The surface covered by this nanobody was a mostly helical patch on an ankyrin repeat domain-containing protein from Flavobacteriaceae. It combined aliphatic side chains, an asparagine where a helix gives way to a loop, and several glutamates and lysines. All structures and effects described here were predicted by computation, not measured, and may not reflect real binding.

The target sequence: MTNVNPFCVSIAKGDIETVKKLIELGTNINEKSNGMTPAMYAAKFNRCDILKLLIANGAKLKVKSTKGMTAMKYAKLHKAVDAEKVLAEALAKKKK

The starting nanobody: QVQLQESGGGLVQPGGSLRLSCAASGTIDEDDVLGWYRQAPGKERELVASILTEDFISYAESVEGRFTISRDNVKNTLYLQMNSLKPEDTAMYYCRDKDTGSWGQGTQVTVSS

The predicted pose of the binder on its target:
């Protein structure tokens, strides 16, 4: 049985309007799909506007996937330069 | 646990403005995500706005362009500036620290038609 998470699908597709609606409806923004958090999908696919939205709503950026990787690692592996910048900004402010 | 207390609600005419404040009894971690929620009679509590920093803010579609969330980490206070108020904005407004799960007691906003 396929475990499909519509929220993460919308993130991967860059469908920010659907993502916004699902957040407003109370979707768990940290629930993993196929071992990855929503922020990891946004990072992997370089969805910087969606990534900012997730961060503003409490996305946990230091969590690791089932492959042991953070959202920053996914961004770097997939050369998602815009997502890297967003993650660096968010992580730097949390450390201060 | 830090207690949250909202203020600034009241009765206002359509098109009017109100500024809500949420004061904390102690220090709010500047890395916590803070938010405003509202609940109208007979409806579920809904997210209005969230903030981590000025660079990471989110608004519900229904209030975007009319409401502004801000925070003052020195004063440990969260604000919601509400402009162009509509009868649909009538609700009890709650502040929340989304990292600790703490809620305020609420402040009533009533926009008379």

Residues are numbered sequentially along each chain, not by an antibody scheme. At the start, binder Phe56 in CDR2 lay against target Lys52, Ile55, Ala56, Val86, Glu89 and Ala90. Target Asn57 was hydrogen bonded to Ser50 and Ser58 of CDR2 and Lys98 of CDR3, while framework residues Ala60 and Glu61 met target Glu24. Each variant carried replacements in the binder and was compared with the reference, the best design up to that point.

With Asp55Arg/Ile57Phe, the complex was predicted to be more tightly bound. In CDR2, Asp55 had held its negative charge close to that of target Glu89. Arginine kept the packing against this glutamate and formed a salt bridge with it. Binder position 57 only grazed target Ala56, whether as isoleucine or phenylalanine. Turning repulsion into attraction seemed the likelier source of the gain, although the replacements were not tested separately. Both were carried forward.

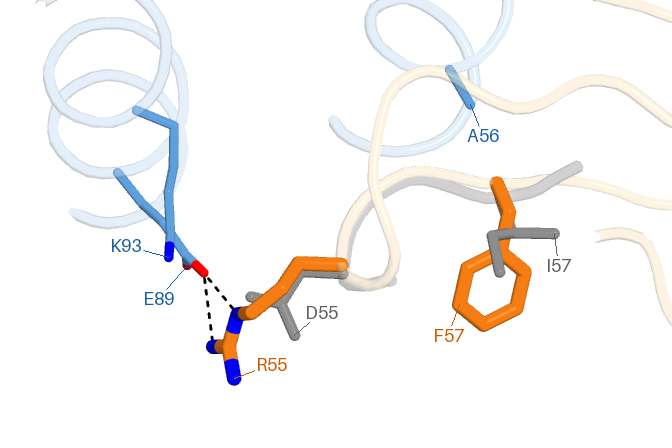
Asp55Arg/Ile57Phe, with old side chains in gray, new ones in orange, and target Ala56, Glu89 and Lys93 in blue. Throughout, dashed lines are the polar contacts of just the one model drawn; a bond that most other predictions lack is treated as absent in the text.

The Phe56Tyr variant was computed to bind far more weakly than the reference. The phenylalanine had rested on target Lys52, Ile55, Ala56, Glu89 and Ala90, whereas the tyrosine variant could not be placed reliably on the target. Since the only difference is a hydroxyl, this largely aliphatic surface probably lacked either room or a hydrogen-bond partner for it. Phenylalanine stayed.

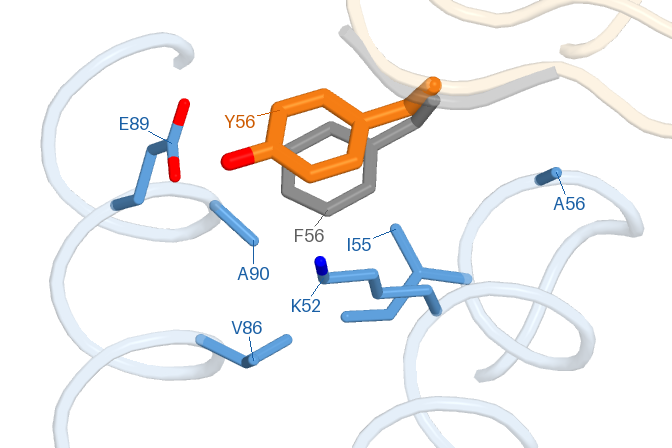
Phe56Tyr laid onto the reference pose, with target Lys52, Ile55, Ala56, Val86, Glu89 and Ala90.

Grafting Val33Tyr/Lys98Tyr onto the reference greatly loosened its predicted grip. Val33 in CDR1 had sat against target Asn57 and Gly58, and binder Lys98 had hydrogen bonded to the same asparagine. No dependable binding mode remained. The bulky rings may have crowded the end of the target helix, or the lysine's bond may have been missed. Neither replacement was kept.

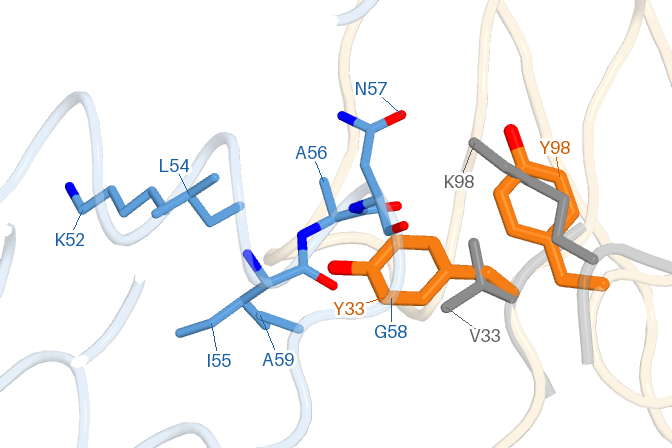
Val33Tyr/Lys98Tyr laid onto the reference pose, with target Lys52 and Leu54 through Ala59.

With Ile51Tyr/Asp99Thr, the modelled complex seemed far more loosely bound. Ile51 in CDR2 had only brushed target Ala56, but Asp99 in CDR3 had formed a salt bridge with target Lys60, which a neutral threonine cannot reproduce. Tyrosine might also have disturbed the packing of CDR2 itself. The variant's position on the target was uncertain, so both explanations remained open, and the reference stood.

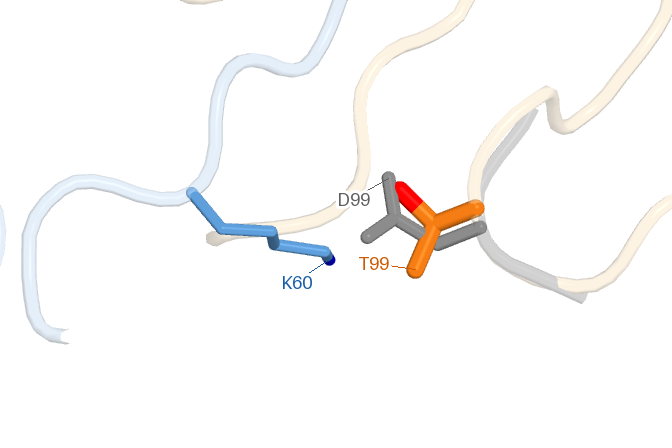
Asp99Thr superposed on the reference pose, with target Lys60.

The Ile51Lys/Lys98Ser variant was predicted to bind much more weakly than the reference and was set aside. It had no well-defined pose. Serine was probably too short to reach target Asn57 as binder Lys98 had. Binder position 51, despite its slight contact with target Ala56, usually faces the core in nanobodies, where a lysine would be costly. Either replacement could have accounted for the loss.

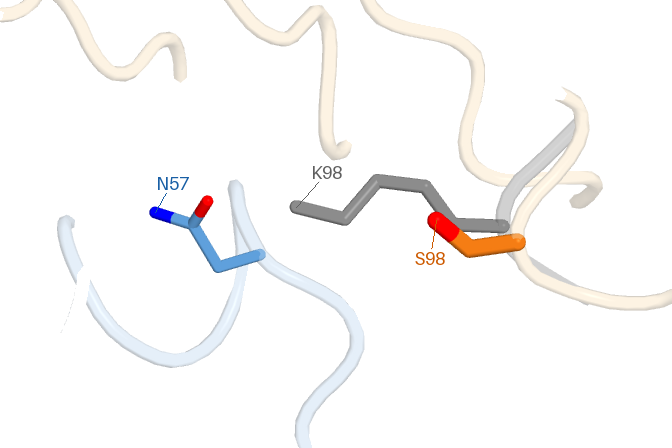
Lys98Ser superposed on the reference pose, with target Asn57.

Introducing Val33Gln alone sharply loosened the computed grip on the target. The compact valine had fitted against target Asn57 and Gly58, and with glutamine no convincing arrangement emerged. Packing against a glycine means approaching the backbone closely, so a longer, more flexible polar side chain probably had nowhere suitable to go. The reference was unchanged.

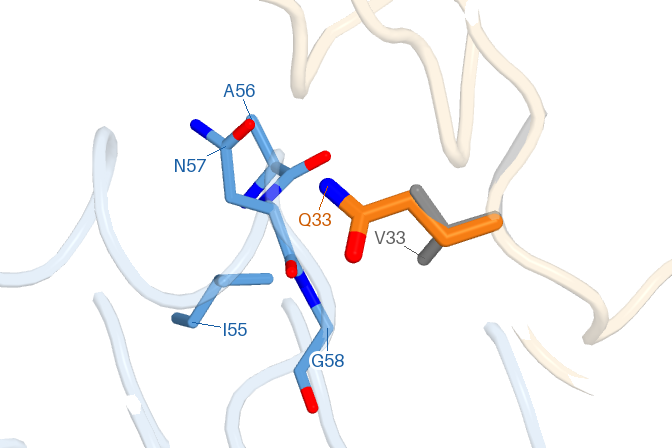
Val33Gln laid onto the reference pose, with target Ile55, Ala56, Asn57 and Gly58.

With Ser50Gly/Ser58Gln, the complex was expected to be much more loosely bound. Binder Ser50 had hydrogen bonded to target Asn57 and the backbone of target Ala56, and binder Ser58 had also bonded to Asn57. Glycine removes a hydroxyl outright, while glutamine carries its polar group farther out than serine does. The variant had no trustworthy placement, consistent with a network that depended on short side chains, and both serines were retained.

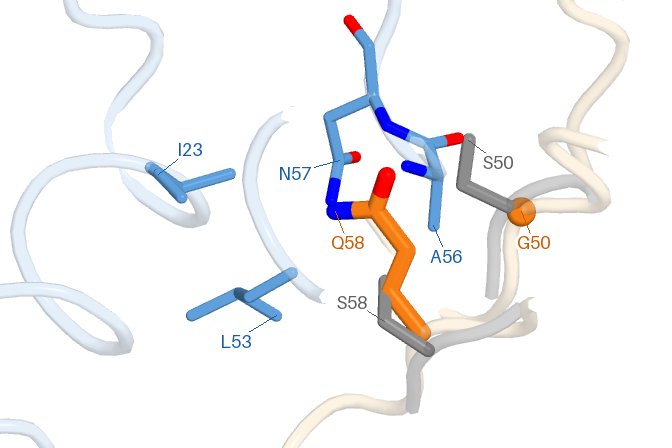
Ser50Gly/Ser58Gln laid onto the reference pose, with target Ile23, Leu53, Ala56 and Asn57.

The Val33Thr variant was predicted to bind more strongly than the reference. Threonine lay against target Asn57 and Gly58 just as valine had, and binder Ser50 now packed against Asn57 as well as hydrogen bonding to it. Unlike glutamine, threonine adds polarity while preserving valine's small, branched shape. That suggested size and shape were the main constraints here, with the hydroxyl perhaps suiting the polar end of the helix. This variant became the reference.

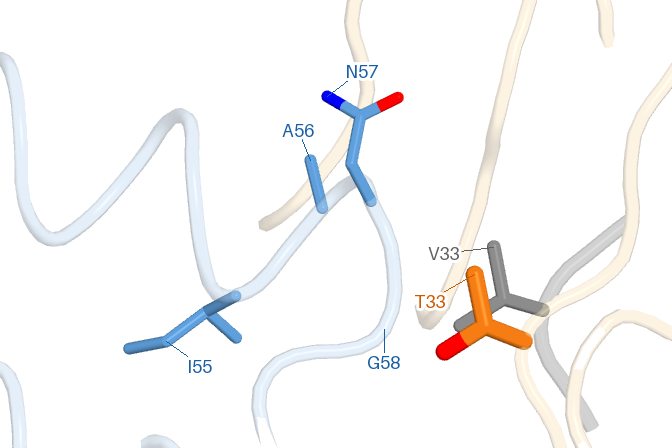
Val33Thr with target Ile55, Ala56, Asn57 and Gly58.

Grafting Asp31Ser/Leu52Ile onto the new reference greatly weakened its modelled hold. Asp31 in CDR1 had leaned on target Lys94, and Leu52 in CDR2 had made glancing contact with target Ile55 and Ala56. The variant could not be positioned with confidence. Serine removed a negative charge beside a lysine, and isoleucine moved a branch closer to the backbone, possibly disturbing CDR2. The pair was dropped.

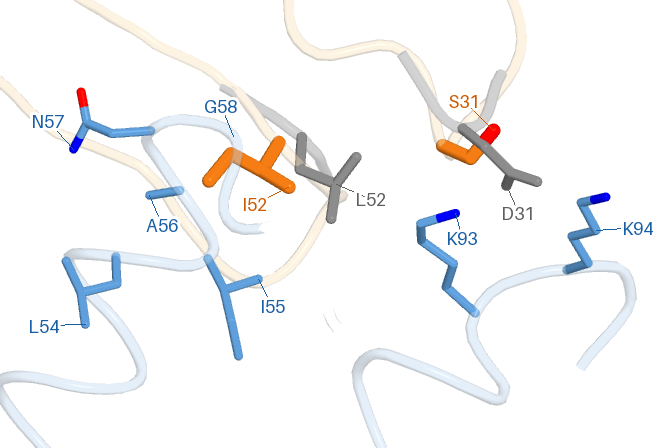
Asp31Ser/Leu52Ile laid onto the reference pose, with target Leu54 through Gly58, Lys93 and Lys94.

With Asp31Ser/Tyr59Lys, the predicted complex seemed more loosely bound, and the reference stayed. Binder Ser31 still touched target Lys94, and Lys59 in CDR2 skimmed target Glu24 as the tyrosine had, without forming a salt bridge. These contacts did not explain the decline. Because Ser31 was compatible with a defined pose here, Leu52Ile may have contributed to the larger loss in the preceding variant.

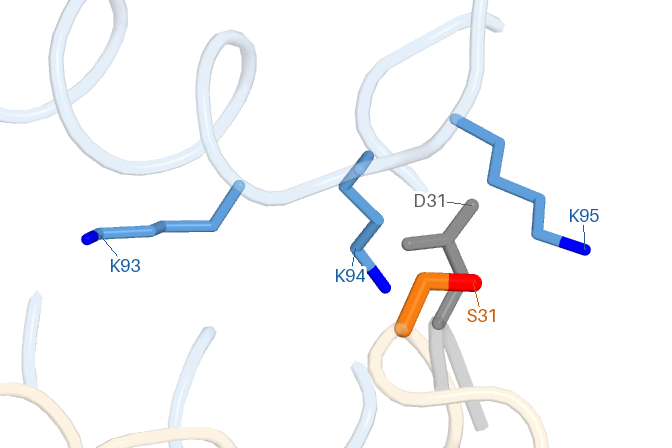
Asp31Ser with target Lys93, Lys94 and Lys95.

The Ser50Ala/Arg55Pro variant was computed to bind far more weakly than the reference. Alanine lacked the hydroxyl with which binder Ser50 had engaged target Asn57 and the Ala56 backbone. Proline gave up the arginine's salt bridge to target Glu89 and would also have constrained the CDR2 backbone. With no reliable pose and both replacements plausibly harmful, neither could be singled out, and neither was kept.

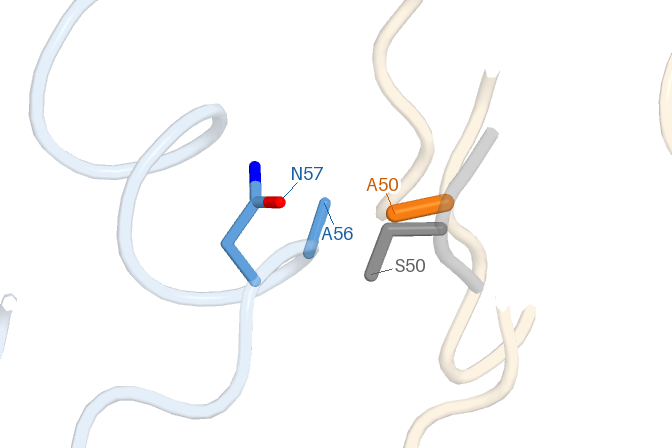
Ser50Ala with target Ala56 and Asn57.

Adding Asp31Gln to the reference loosened its predicted grip by a wide margin. Glutamine rested against target Lys94 as aspartate had, so the contacts offered no clear cause. A negative charge may have been useful near the target's run of Lys93, Lys94 and Lys95, which would also fit the serine variants. Aspartate was retained.

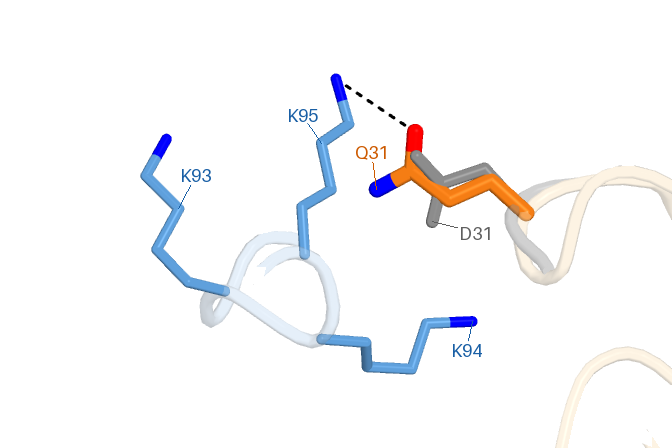
Asp31Gln with target Lys93, Lys94 and Lys95.

With Ile51Leu/Phe57Tyr, the modelled complex seemed far more loosely bound. Both original binder residues had only light contact with target Ala56, yet these conservative replacements left no credible pose. Lost contacts could hardly explain so much. An effect on the shape of CDR2 was possible, since the positions adjoin binder Ser50, Phe56 and Ser58. The variant was discarded.

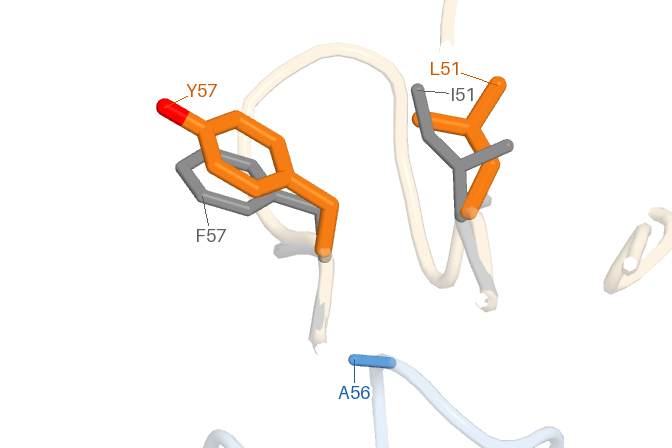
Ile51Leu/Phe57Tyr superposed on the reference pose, with target Ala56.

The Ser50Arg/Tyr59Glu variant was expected to bind much more weakly than the reference and was not taken further. Its placement was unresolved. Arginine was probably too large for the space where binder Ser50 had met target Ala56 and Asn57. Glutamate, meanwhile, put a like charge where binder Tyr59 had brushed target Glu24, so crowding and repulsion could both have contributed.

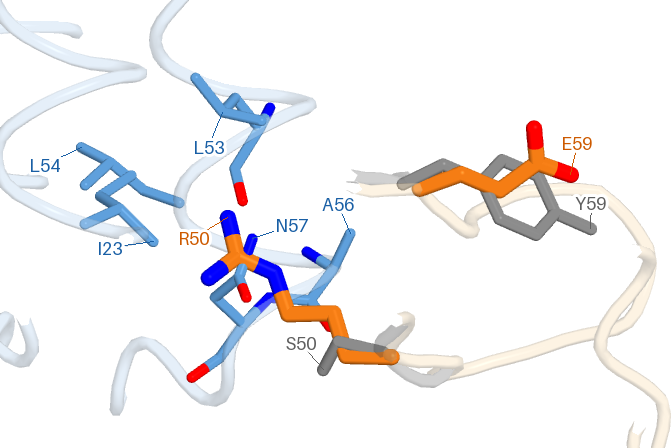
Ser50Arg/Tyr59Glu laid onto the reference pose, with target Ile23, Leu53, Leu54, Ala56 and Asn57.

Grafting Asp32His/Thr53Asn onto the reference improved its predicted grip on the target. Position 32 in CDR1 had no persistent target contact before or after. In CDR2, Thr53 had touched target Lys93, whereas asparagine made no lasting contact. The gain was therefore not explained by direct interactions and may have come from loop conformation or overall charge. Both replacements passed into the reference.

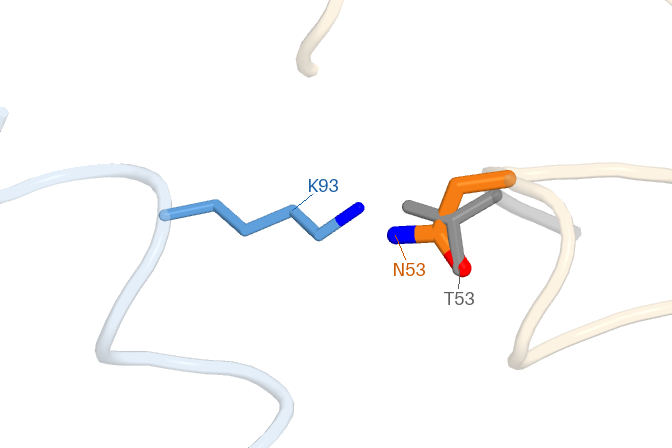
Thr53Asn with target Lys93.

With Asp31Asn/Phe57Ala, the complex was predicted to be far more loosely bound. Binder Asp31 no longer had a steady target contact in this reference, and binder Phe57 only grazed target Ala56, yet the variant had no settled pose. Loss of the charge, or of a ring that supported CDR2, might have mattered, though the contacts could not show it. The reference was kept.

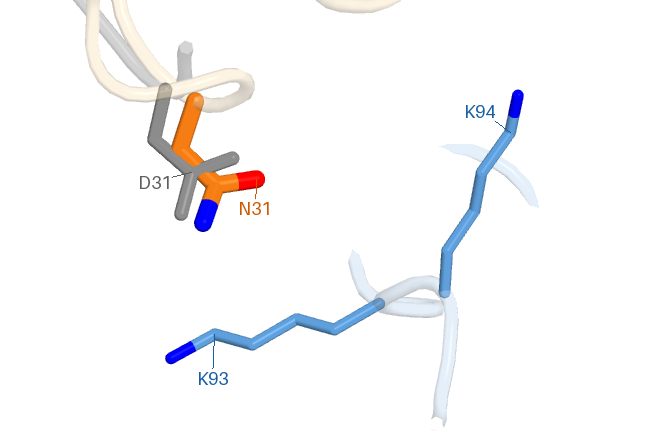
Asp31Asn superposed on the reference pose, with target Lys93 and Lys94.

The Thr33Asp/Ile51Ala variant was computed to bind far more weakly than the reference. Binder Thr33 had fitted against target Asn57 and Gly58, with binder Ile51 just reaching target Ala56, and the variant could not be placed with any certainty. Aspartate may have pressed an uncompensated charge against the end of the helix, while alanine may have left a cavity beneath CDR2. Neither was adopted.

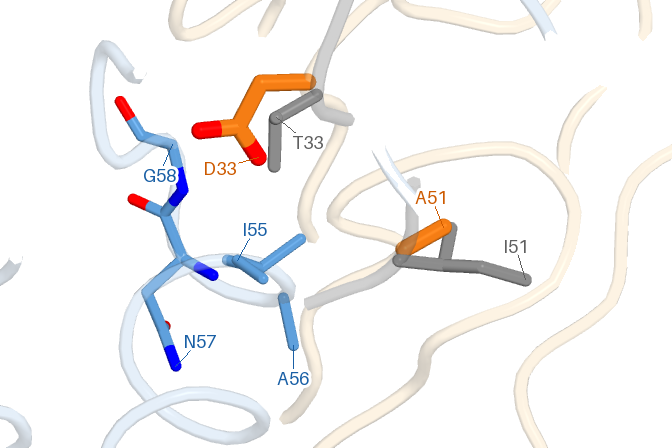
Thr33Asp/Ile51Ala laid onto the reference pose, with target Ile55, Ala56, Asn57 and Gly58.

The best design overall carried Asp32His/Val33Thr/Thr53Asn/Asp55Arg/Ile57Phe. It was predicted to bind far better than the starting nanobody, and its interface was modelled with confidence.

Its sequence: QVQLQESGGGLVQPGGSLRLSCAASGTIDEDHTLGWYRQAPGKERELVASILNERFFSYAESVEGRFTISRDNVKNTLYLQMNSLKPEDTAMYYCRDKDTGSWGQGTQVTVSS

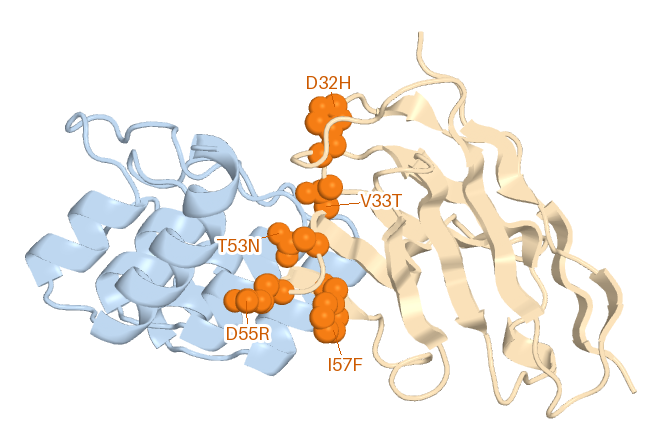
The whole final complex, with the target in pale blue, the binder in pale orange, and side chains that differ from the start as orange spheres.

For this target, the predictions favored a phenylalanine at binder position 56, lying across target Lys52, Ile55, Ala56, Val86, Glu89 and Ala90, together with closely fitted polar residues around target Asn57. In the best design, the small, branched binder Thr33 packed against Asn57 and Gly58. Binder Ser50 lay against Asn57 and bonded to the Ala56 backbone, while binder Ser58 and Lys98 hydrogen bonded to the asparagine. Complementary charges flanked this centre, binder Arg55 pairing with target Glu89 and binder Asp99 with target Lys60, and framework Ala60 and Glu61 held target Glu24.

The clearest things to avoid, judged from single replacements in the binder, were a ring hydroxyl at position 56 and glutamine at 33 or 31. The paired replacements argued less directly against an acid facing target Glu89, bulk or charge at binder position 33, and changes to the binder's Ser50, Ser58, Lys98 or Asp99. The predictions also favored leaving binder Ile51 alone: it scarcely met the target, but every variant that replaced it, always alongside another change, fared far worse.